The starting design is an antibody Fv modelled against the DUF1311 domain-containing protein of Acinetobacter. None of the binders described here has been made or assayed: structures and outcomes alike are computed.

Target sequence: MEFEKILISKFGLGLLMIVMSNLSYAELVQKLSQTQYDQRLQQYTVQINETKKVLDDPSAKSDAATQKHAFCTRLKVYQQIADMSQANIKLGGANIMLMAANSFLERQKQSFTDSGMTEQVFCAASKVEH

Starting design: VH: QVQLVQSGAEVKKPGSSVKVSCKASGGNFLYQFISWVRQAPGQGLEYLGEVFPLIDETNYNKKFKGRVTITADKSTSTAYMELSSLRSEDTAVYYCARLAKGDDDSYDSYDYWGQGTMVTVSS VL: DVVMTQSPLSLPVTLGQPASISCRSSQSVLDSNGINNLNWFQQRPGQSPRRLIYKASNRDSGVPDRFSGSGSGTDFTLKISRVEAEDVGVYYCMQMNYNGITFGQGTKLEIK

Predicted starting complex, target first:
């Protein structure tokens, strides 16, 4: 089991391999209260906004490695929003947040495909900073 | 209860830029897409792009990518659309709109449109 | 890119008669949940557009029940069972997905 330790996962499906533990996938993505969901979403929003200081500010003086790290962080956080929202789809705002996060993720996936690159390859070079 | 109020009409020269504002009141500005749609005289509706203010996520019509910039100011609940390198065929009424995208009944399910902003590009 | 094609583009109708507008998409508008994200809008002369139908067949609140939507996948229809004078305007279909929004060309409905 490859674990992103801090996170309530973003395994694509790094499942426990035991049939009796099929419930493990659902348990790796927490069911939240509305308050907990809103609070976690706010925390993710802060992380995305920090990446904007590096990527979107024309006066930023960041080297290529720092920009790559910020971009890969942004991708990771959008995936976390999508996973959390899907697991908690009945909560207020979850459906629209899932659509918003998937809008970004699908566009980036298409951009990688068009360039002949994958996210896995592109972001693997900065994995120490993840 | 949701209201979108746009900035006033503009007359521009070819090659310049225009920035249209859309002030939202009522509703939940952060948790909705604000879309921009234009309509040239006698023509149909044309999507330019959108922003989701909470996370500043944008989506653009490929036709306009590179000329359109859409932003949101959370502190004033105001979205902006800037169109650069204006041409005469950009003469249109520009609308901002909140178009419902999900089926979450805990959010306002109605669409809301601004009053439109006439942008005239004359040579 | 999704292309939305409406037919007819001009629709003269006798008052009190039914009207039917077709919208065809170049790709299925079904999302991953099996929902047709197809909408119908009305724009009366001099006004902003107004949504009539969402998710192919659901009327918005306050829309008269003489308006109905049907269809799935790529072929959709807006029907007005009995056209009234206030129905004059241009009708647009619109799809939305996570890549954006596309409008049909519009159908101008007029009273003969």
């Amino acid at each position: 089991m490859e674990f992103e330790k801090i996170l309530i996962s973003k395994f694509g499906l790094g499942l426990l391999m035991i049939v009796m533990s099929n419930l493990s996938y659902a348990e790796l993505v927490q069911k939240l209260s509305q308050t907990q969901y809103d609070q976690r979403l706010q925390q993710y929003t802060v992380q995305i906004n920090e990446t904007k200081k590096v990527l979107d500010d024309p006066s930023a003086k960041s080297d290529a490695a720092t920009q790559k790290h910020a971009f890969c962080t942004r991708l990771k956080v959008y995936q976390q929003i999508a996973d959390m929202s899907q697991a908690n789809i009945k909560l207020g705002g979850a459906n629209i947040m899932l659509m918003a996060a998937n809008s970004f993720l699908e566009r980036q996936k298409q951009s990688f495909t068009d360039s002949g690159m994958t996210e896995q390859v592109f972001c693997a070079a900065s994995k120490v900073e993840h | 209860q949701v209201q979108l109020v746009q900035s006033g009409a503009e007359v521009k020269k070819p090659g310049s830029s225009v920035k249209v504002s859309c002030k939202a009141s009522g509703g939940n500005f952060l948790y909705q897409f604000i879309s921009w749609v234009r309509q040239a005289p006698g023509q149909g509706l044309e999507y330019l792009g959108e922003v989701f203010p909470l996370i500043d996520e944008t989506n653009y019509n490929k036709k306009f990518k590179g000329r359109v910039t859409i932003t949101a100011d959370k502190s004033t609940s105001t979205a902006y659309m800037e169109l650069s390198s204006l041409r005469s065929e950009d003469t249109a009424v520009y609308y901002c709109a909140r178009l419902a995208k999900g089926d979450d009944d805990s959010y306002d399910s109605y669409d809301y449109w601004g009053q439109g902003t006439m942008v005239t590009v004359s040579s | 890119d999704v292309v939305m094609t409406q037919s007819p583009l001009s629709l003269p109708v006798t008052l009190g008669q039914p009207a039917s507008i077709s919208c065809r998409s170049s790709q299925s508008v079904l999302d991953s949940n099996g929902i047709n994200n197809l909408n119908w809008f009305q724009q009366r002369p001099g006004q902003s557009p107004r949504r009539l139908i969402y998710k192919a067949s659901n009327r918005d609140s306050g829309v008269p029940d003489r308006f109905s939507g049907s269809g799935s996948g790529t072929d959709f229809t807006l029907k007005i069972s009995r056209v009234e004078a206030e129905d004059v305007g241009v009708y647009y279909c619109m799809q939305m997905n996570y890549n954006g929004i596309t409008f049909g060309q519009g159908t101008k409905l007029e009273i003969k």

Residues are numbered sequentially along each chain shown, not by an antibody scheme. The Fv sits on a helical face of the target, mainly through its heavy chain. Heavy-chain Y31 and F33 in CDR-H1, with F52 and L54 in CDR-H2, cover a hydrophobic patch formed by target L41, I96, M97 and A100. Beside them, heavy-chain D56 and E57 pair with target K52 and R107, respectively. CDR-H3 rests against target G92, G93 and M99, while light-chain Y98 meets target S103 and E106.

Each step is compared with the parent sequence, meaning the best design up to that point.

## Step 1: heavy-chain E57→K

Heavy-chain E57 hydrogen-bonds to target Y78, leans on F104 and forms a salt bridge with R107. Lysine reverses its charge. As a result of E57→K, some predicted affinity toward the target is lost, and the parent sequence stays.

The lysine cannot be placed reliably, so its contacts are unknown. A positive charge next to target R107 probably turns an attraction into a repulsion.

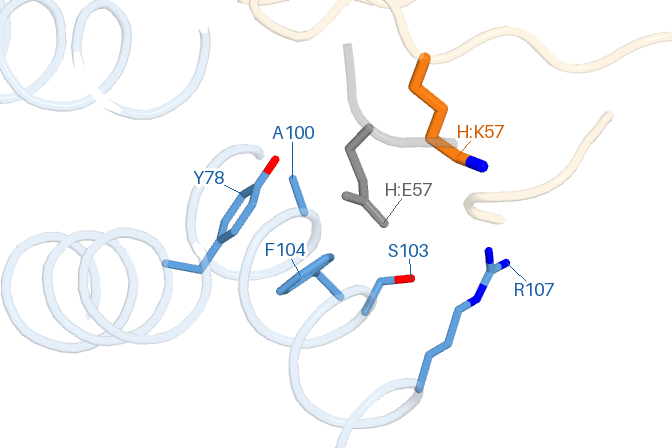
Heavy-chain E57→K, with the old side chain in gray, the new one in orange, and target residues including Y78, F104 and R107 in blue. Throughout, dashed lines are the polar contacts of just the one model drawn; the discussion ignores those that don't recur across predictions.

## Step 2: heavy-chain E57→D

Aspartate keeps the charge that E57 presents to target R107, on a side chain one carbon shorter. What is modelled here is E57→D, and it appears to enhance binding greatly. The substitution enters the parent sequence.

D57 retains the salt bridge and the contact with target F104, but gives up the hydrogen bond to Y78, and the Fv shifts on the target. The shorter acid may let the loop settle more comfortably while keeping its charge partner.

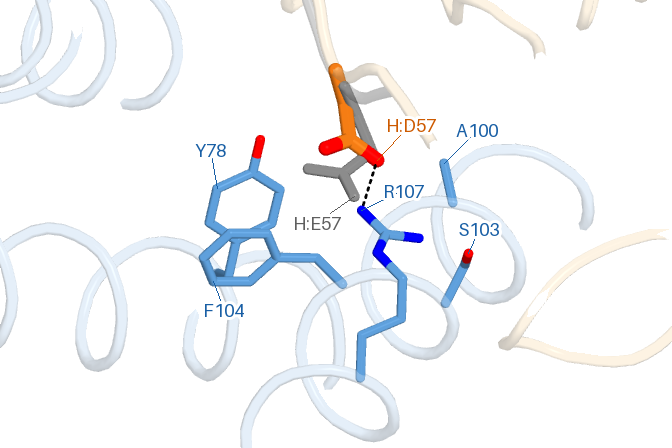
Heavy-chain E57→D beside target Y78, F104 and R107.

## Step 3: heavy-chain I55→F

Heavy-chain I55, in CDR-H2, lies against target Y78 and M97 and makes a backbone hydrogen bond to K52. Predicted binding with I55→F improves markedly, and F55 is carried forward.

The ring reaches target T45 and I48 as well as Y78 and M97, although the hydrogen bond is absent in this model. Heavy-chain Y31 and L54 leave target L41, L54 picks up target T45, and heavy-chain framework K74 comes near the like-charged target K52. A flat ring spanning more of this surface plausibly outweighs those costs.

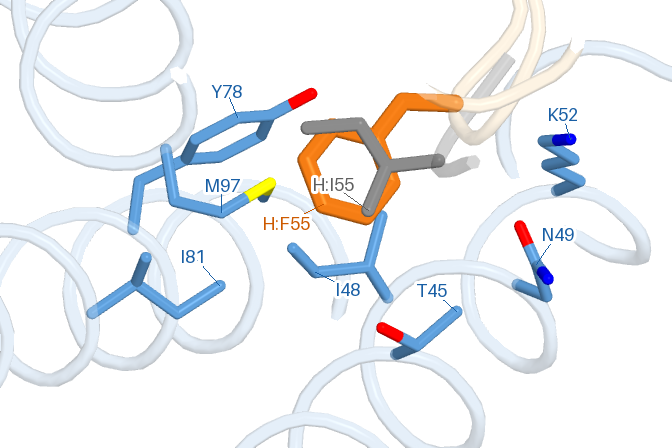
Heavy-chain I55→F among target T45, I48, Y78 and M97.

## Step 4: heavy-chain F33→L

Heavy-chain F33 covers target I96, M99 and A100. Leucine is also hydrophobic, but smaller and branched. As a result of F33→L, much of the predicted affinity is lost, so F33 stays.

L33 finds no lasting contact with the target. Heavy-chain K101 also loses target M99, though heavy-chain F55 gains target I81. Hydrophobic character alone seems insufficient at a position that needs the reach of the ring.

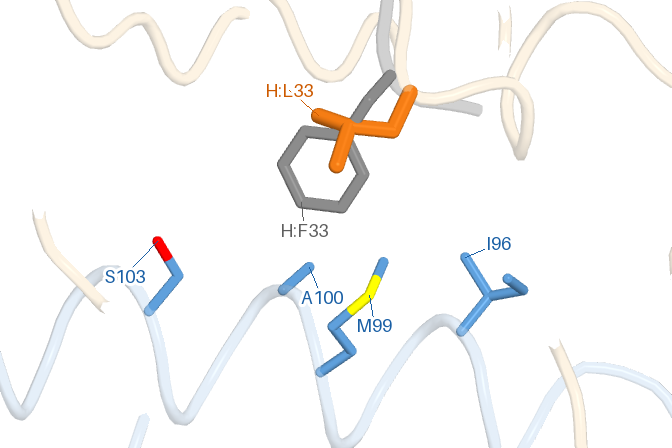
Heavy-chain F33→L facing target I96, M99, A100 and S103.

## Step 5: heavy-chain D103→Q and light-chain N99→L

Heavy-chain D103, in CDR-H3, only grazes target N95, and light-chain N99, in CDR-L3, has just as faint a contact with target E106 and R107. Modelled together, D103→Q and N99→L appear to enhance binding. Both join the parent sequence.

Light-chain L99 now rests on target E106 and R107, while heavy-chain Q103 has no stable partner. Heavy-chain F55 adds target I81. Leucine may benefit from the hydrocarbon stems of the two charged side chains, but neither substitution is tried alone, so the credit belongs to the pair.

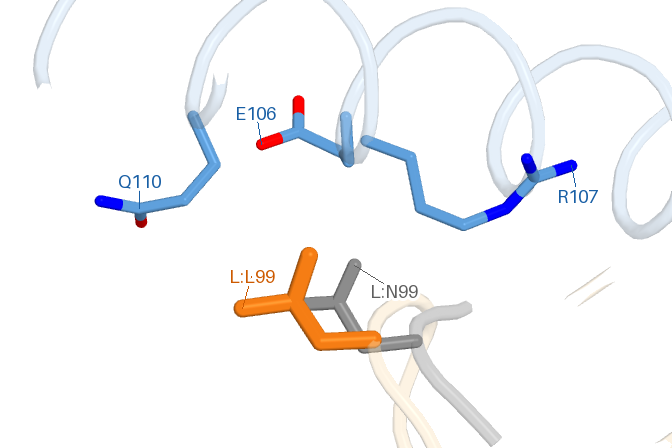
Light-chain N99→L near target E106, R107 and Q110.

## Step 6: heavy-chain K101→S

Heavy-chain K101, in CDR-H3, lies along target M99. Serine removes the charge and most of the length. Computed binding with K101→S holds, and without a clear gain the parent sequence keeps lysine.

S101 still touches target M99 and adds a hydrogen bond to N95. The long, charged side chain seems dispensable, and the new bond may simply replace one made with water.

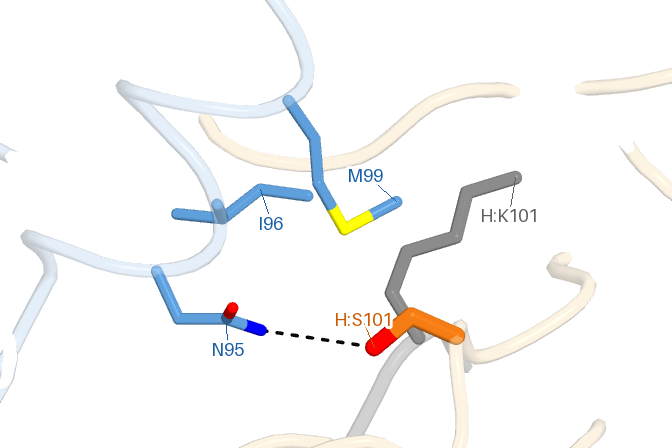
Heavy-chain K101→S alongside target N95, I96 and M99.

## Step 7: heavy-chain F52→S and light-chain Y98→R

Heavy-chain F52 sits on target I96, M97 and A100. Light-chain Y98, in CDR-L3, by now contacts target M99, N102, S103 and E106, with a hydrogen bond to N102. As a result of F52→S and Y98→R, predicted affinity falls steeply, and neither is kept.

S52 only brushes target A100. R98 keeps target N102, S103 and E106 and makes a backbone hydrogen bond to S103, but loses M99 and the bond to N102. Heavy-chain L54 and F55 leave target T45, while heavy-chain Y31 gains target D38, L41 and G93. Stripping aromatic cover from the hydrophobic patch is a likely cause, though the two effects cannot be separated.

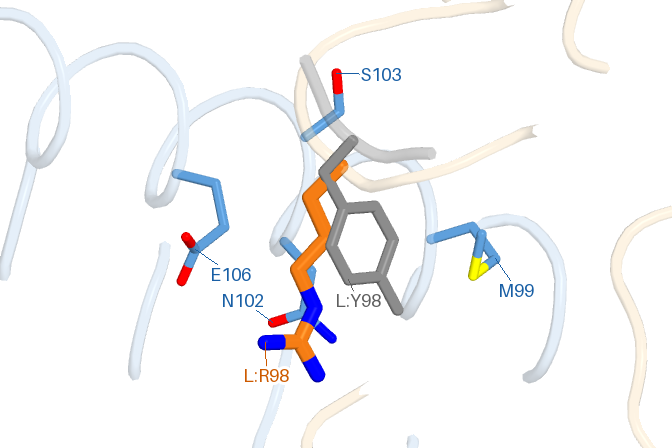
Light-chain Y98→R with target M99, N102, S103 and E106.

## Step 8: heavy-chain F52→M and D56→W

Methionine offers a flexible alternative to the F52 ring over target I96, M97 and A100, while tryptophan replaces the acid paired with target K52. What is modelled is F52→M with D56→W, and it appears to impair binding severely. The parent sequence is unchanged.

M52 holds target M97 and A100 but lets go of I96, which heavy-chain Y31 now touches. W56 scarcely reaches target K52 and cannot form a salt bridge. The thinner packing, the missing charge pair or both could be responsible.

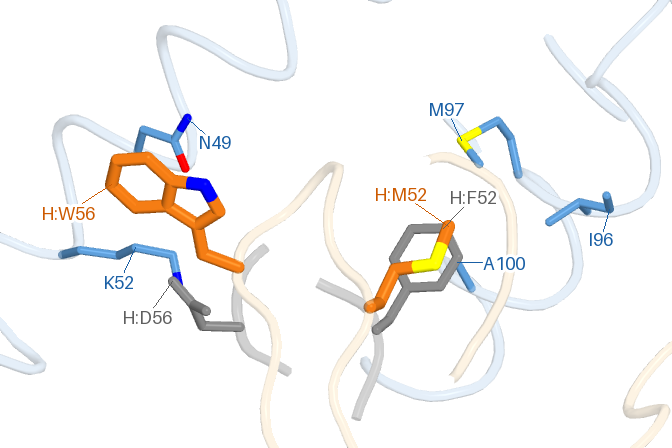
Heavy-chain F52→M and D56→W with target K52, I96, M97 and A100.

## Step 9: heavy-chain F33→S and T58→D

Heavy-chain F33 now touches target S103 as well as I96, M99 and A100. Heavy-chain T58, in CDR-H2, makes a backbone hydrogen bond to target R107. Predicted binding with F33→S and T58→D worsens sharply, and both are set aside.

D58 preserves the backbone bond, whereas S33 makes no persistent contact. Since losing the ring alone is costly in step 4, position 33 is the likelier cause, although a contribution from D58 cannot be excluded.

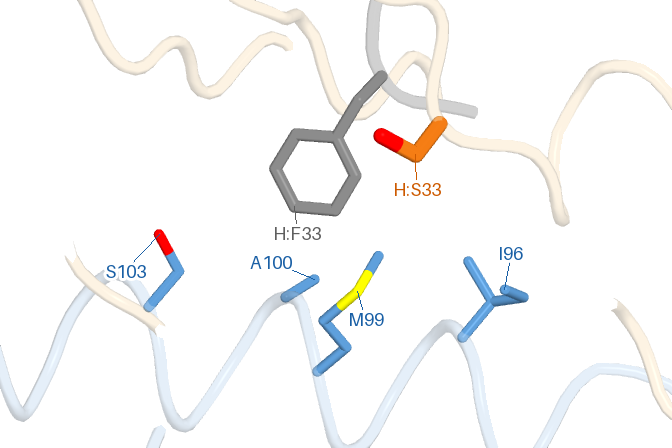
Heavy-chain F33→S opposite target I96, M99, A100 and S103.

## Step 10: heavy-chain D57→E

Heavy-chain D57 contacts target F104 and pairs with R107. This step returns the starting residue to a changed background. As a result of D57→E, computed affinity is lost, and D57 remains.

E57 keeps both interactions and also touches and hydrogen-bonds to target Y78, so the contacts alone do not explain the decline. As in step 2, the longer side chain may fit less comfortably.

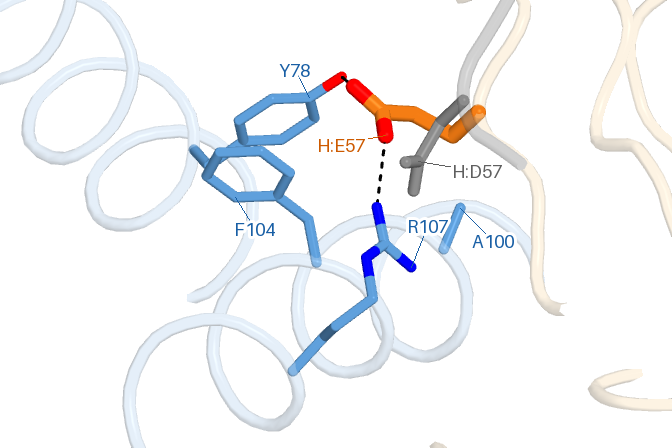
Heavy-chain D57→E next to target Y78, F104 and R107.

## Step 11: heavy-chain F55→L and N59→W

In the current parent sequence, heavy-chain F55 spans target T45, I48, Y78, I81 and M97, with a backbone hydrogen bond to K52. Heavy-chain N59, also in CDR-H2, leans on target R107. In the model, F55→L with N59→W appears to impair binding greatly, so neither is adopted.

L55 keeps target Y78, M97 and the backbone bond, but loses T45, I48 and I81. Heavy-chain L54 also leaves target T45, while W59 still meets target R107. Leucine's footprint matches that of the earlier isoleucine, which points toward the missing ring, but the bulk of W59 may matter too.

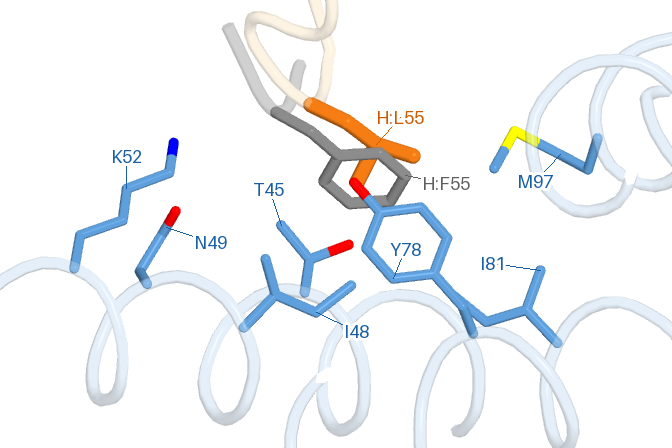
Heavy-chain F55→L among target T45, I48, Y78, I81 and M97.

## Step 12: heavy-chain D57→G

Glycine removes the side chain that heavy-chain D57 places against target F104 and R107. Predicted binding with D57→G worsens by a wide margin, and the parent sequence stands.

G57 has no settled contact with the target, and heavy-chain N59 also loses target R107. The missing salt bridge and packing are the probable cost, perhaps compounded by a more flexible loop.

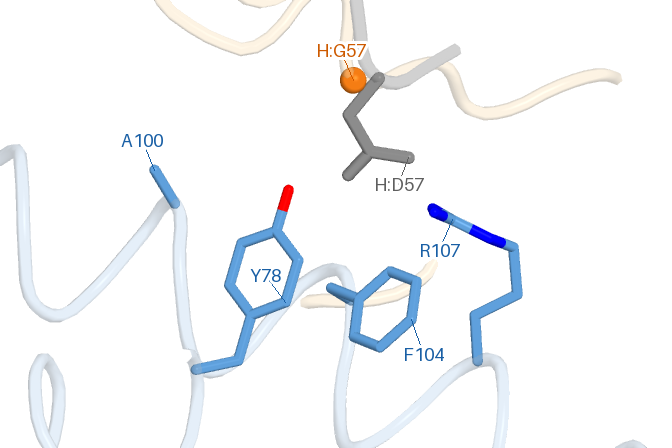
Heavy-chain D57→G near target Y78, F104 and R107.

## Step 13: heavy-chain F52→Y

Tyrosine adds a hydroxyl to the ring that covers target I96, M97 and A100. As a result of F52→Y, predicted affinity drops, and F52 is retained.

Y52 keeps target M97 and A100 but loses I96. Heavy-chain L54, F55 and K101 lose target M97, I81 and M99, respectively. In exchange, heavy-chain A100 meets target I96, and CDR-H3 gains hydrogen bonds to target N95 and the backbone of I89. The hydroxyl probably suits this nonpolar patch poorly and disturbs the packing around it.

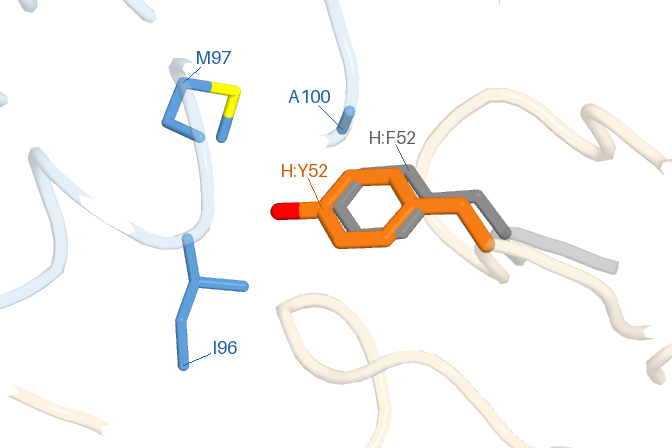
Heavy-chain F52→Y over target I96, M97 and A100.

## Step 14: heavy-chain N59→Q

Heavy-chain N59 rests against target R107, and glutamine extends its amide by one carbon. What is modelled in this case is N59→Q, and it appears to leave binding essentially unaffected. The parent sequence keeps N59.

Q59 touches the same arginine and adds nothing new, which suggests that either amide length fits here.

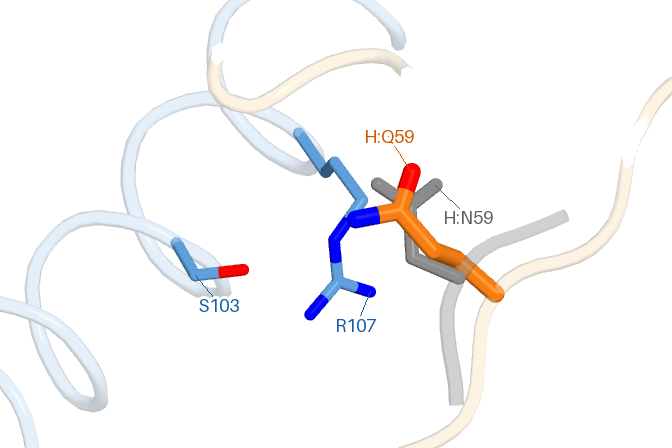
Heavy-chain N59→Q beside target S103 and R107.

## Step 15: heavy-chain G102→T

Heavy-chain G102, in CDR-H3, makes only glancing contact with target N95. Computed binding with G102→T holds, and glycine stays.

T102 lies against target N95, I96 and M99, yet the added contact brings no clear benefit. One possibility is that fitting a branched residue into a glycine's place costs about as much as the packing returns.

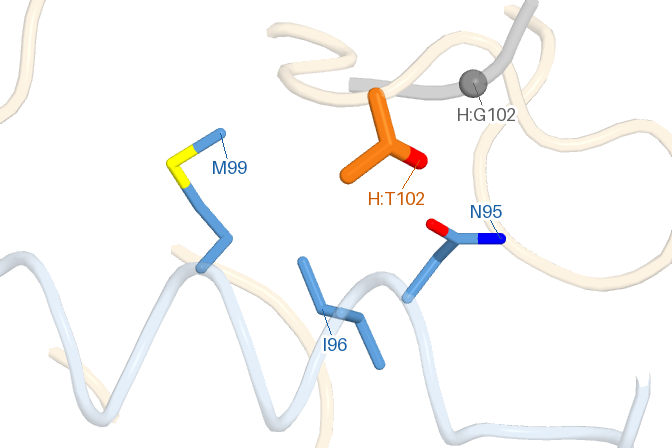
Heavy-chain G102→T with target N95, I96 and M99.

## Step 16: heavy-chain F55→H

Histidine puts a smaller, more polar ring where heavy-chain F55 meets target T45, I48, Y78, I81 and M97. As a result of F55→H, predicted affinity is neither clearly gained nor lost, and F55 remains.

H55 keeps target T45, I48, Y78 and the backbone bond to K52. It loses target I81 and M97 but forms hydrogen bonds to T45 and Y78. A flat ring seems to be the useful shared feature, with polar bonds making up for reduced hydrophobic contact.

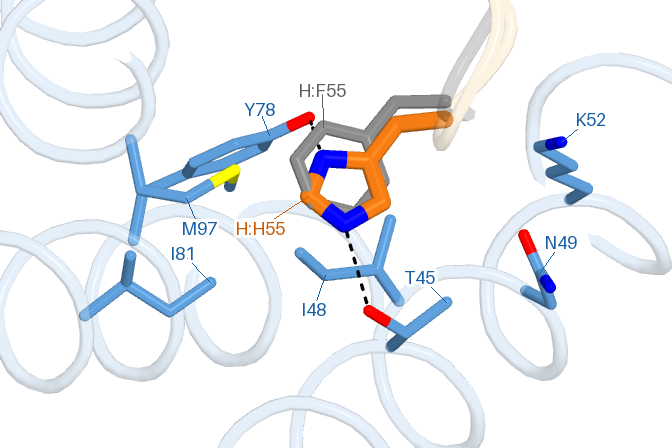
Heavy-chain F55→H among target T45, I48, K52 and Y78.

## The best-ranked design

The best design comes from step 5 and carries heavy-chain I55→F, E57→D and D103→Q with light-chain N99→L. Its predicted binding is far better than that of the starting design, and its interface is modelled with confidence.

Final design: VH: QVQLVQSGAEVKKPGSSVKVSCKASGGNFLYQFISWVRQAPGQGLEYLGEVFPLFDDTNYNKKFKGRVTITADKSTSTAYMELSSLRSEDTAVYYCARLAKGQDDSYDSYDYWGQGTMVTVSS VL: DVVMTQSPLSLPVTLGQPASISCRSSQSVLDSNGINNLNWFQQRPGQSPRRLIYKASNRDSGVPDRFSGSGSGTDFTLKISRVEAEDVGVYYCMQMNYLGITFGQGTKLEIK

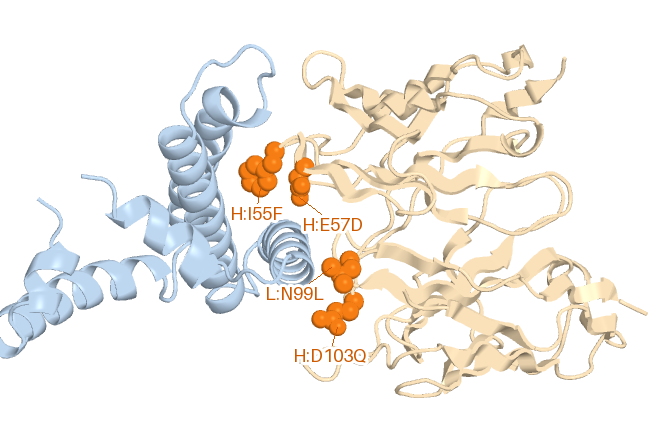
The whole final complex, with the target in pale blue, the binder in pale orange and the side chains that differ from the start as orange spheres.

## What this target wants from a binder

The predictions favor aromatic cover of the target's hydrophobic helical face. Heavy-chain positions 33 and 52 do best with phenylalanine, around target I96 and A100. Heavy-chain position 55 favors a ring, either phenylalanine or histidine, that reaches target T45, I48 and Y78.

At the edge of that patch, they favor a short acid at heavy-chain position 57, paired with target R107. Keeping heavy-chain D56 against target K52 and light-chain Y98 against target M99 and N102 also looks prudent, though both are changed only alongside another substitution. Light-chain L99 and heavy-chain Q103 are favored as a pair, and heavy-chain positions 59, 101 and 102 tolerate the single substitutions tried.

On the heavy chain, the predictions argue against shrinking F33, adding a hydroxyl to F52, using a branched aliphatic residue at 55, and lengthening, removing or reversing the acid at 57. They favor preserving the rings and charge pairs over adding contacts for their own sake.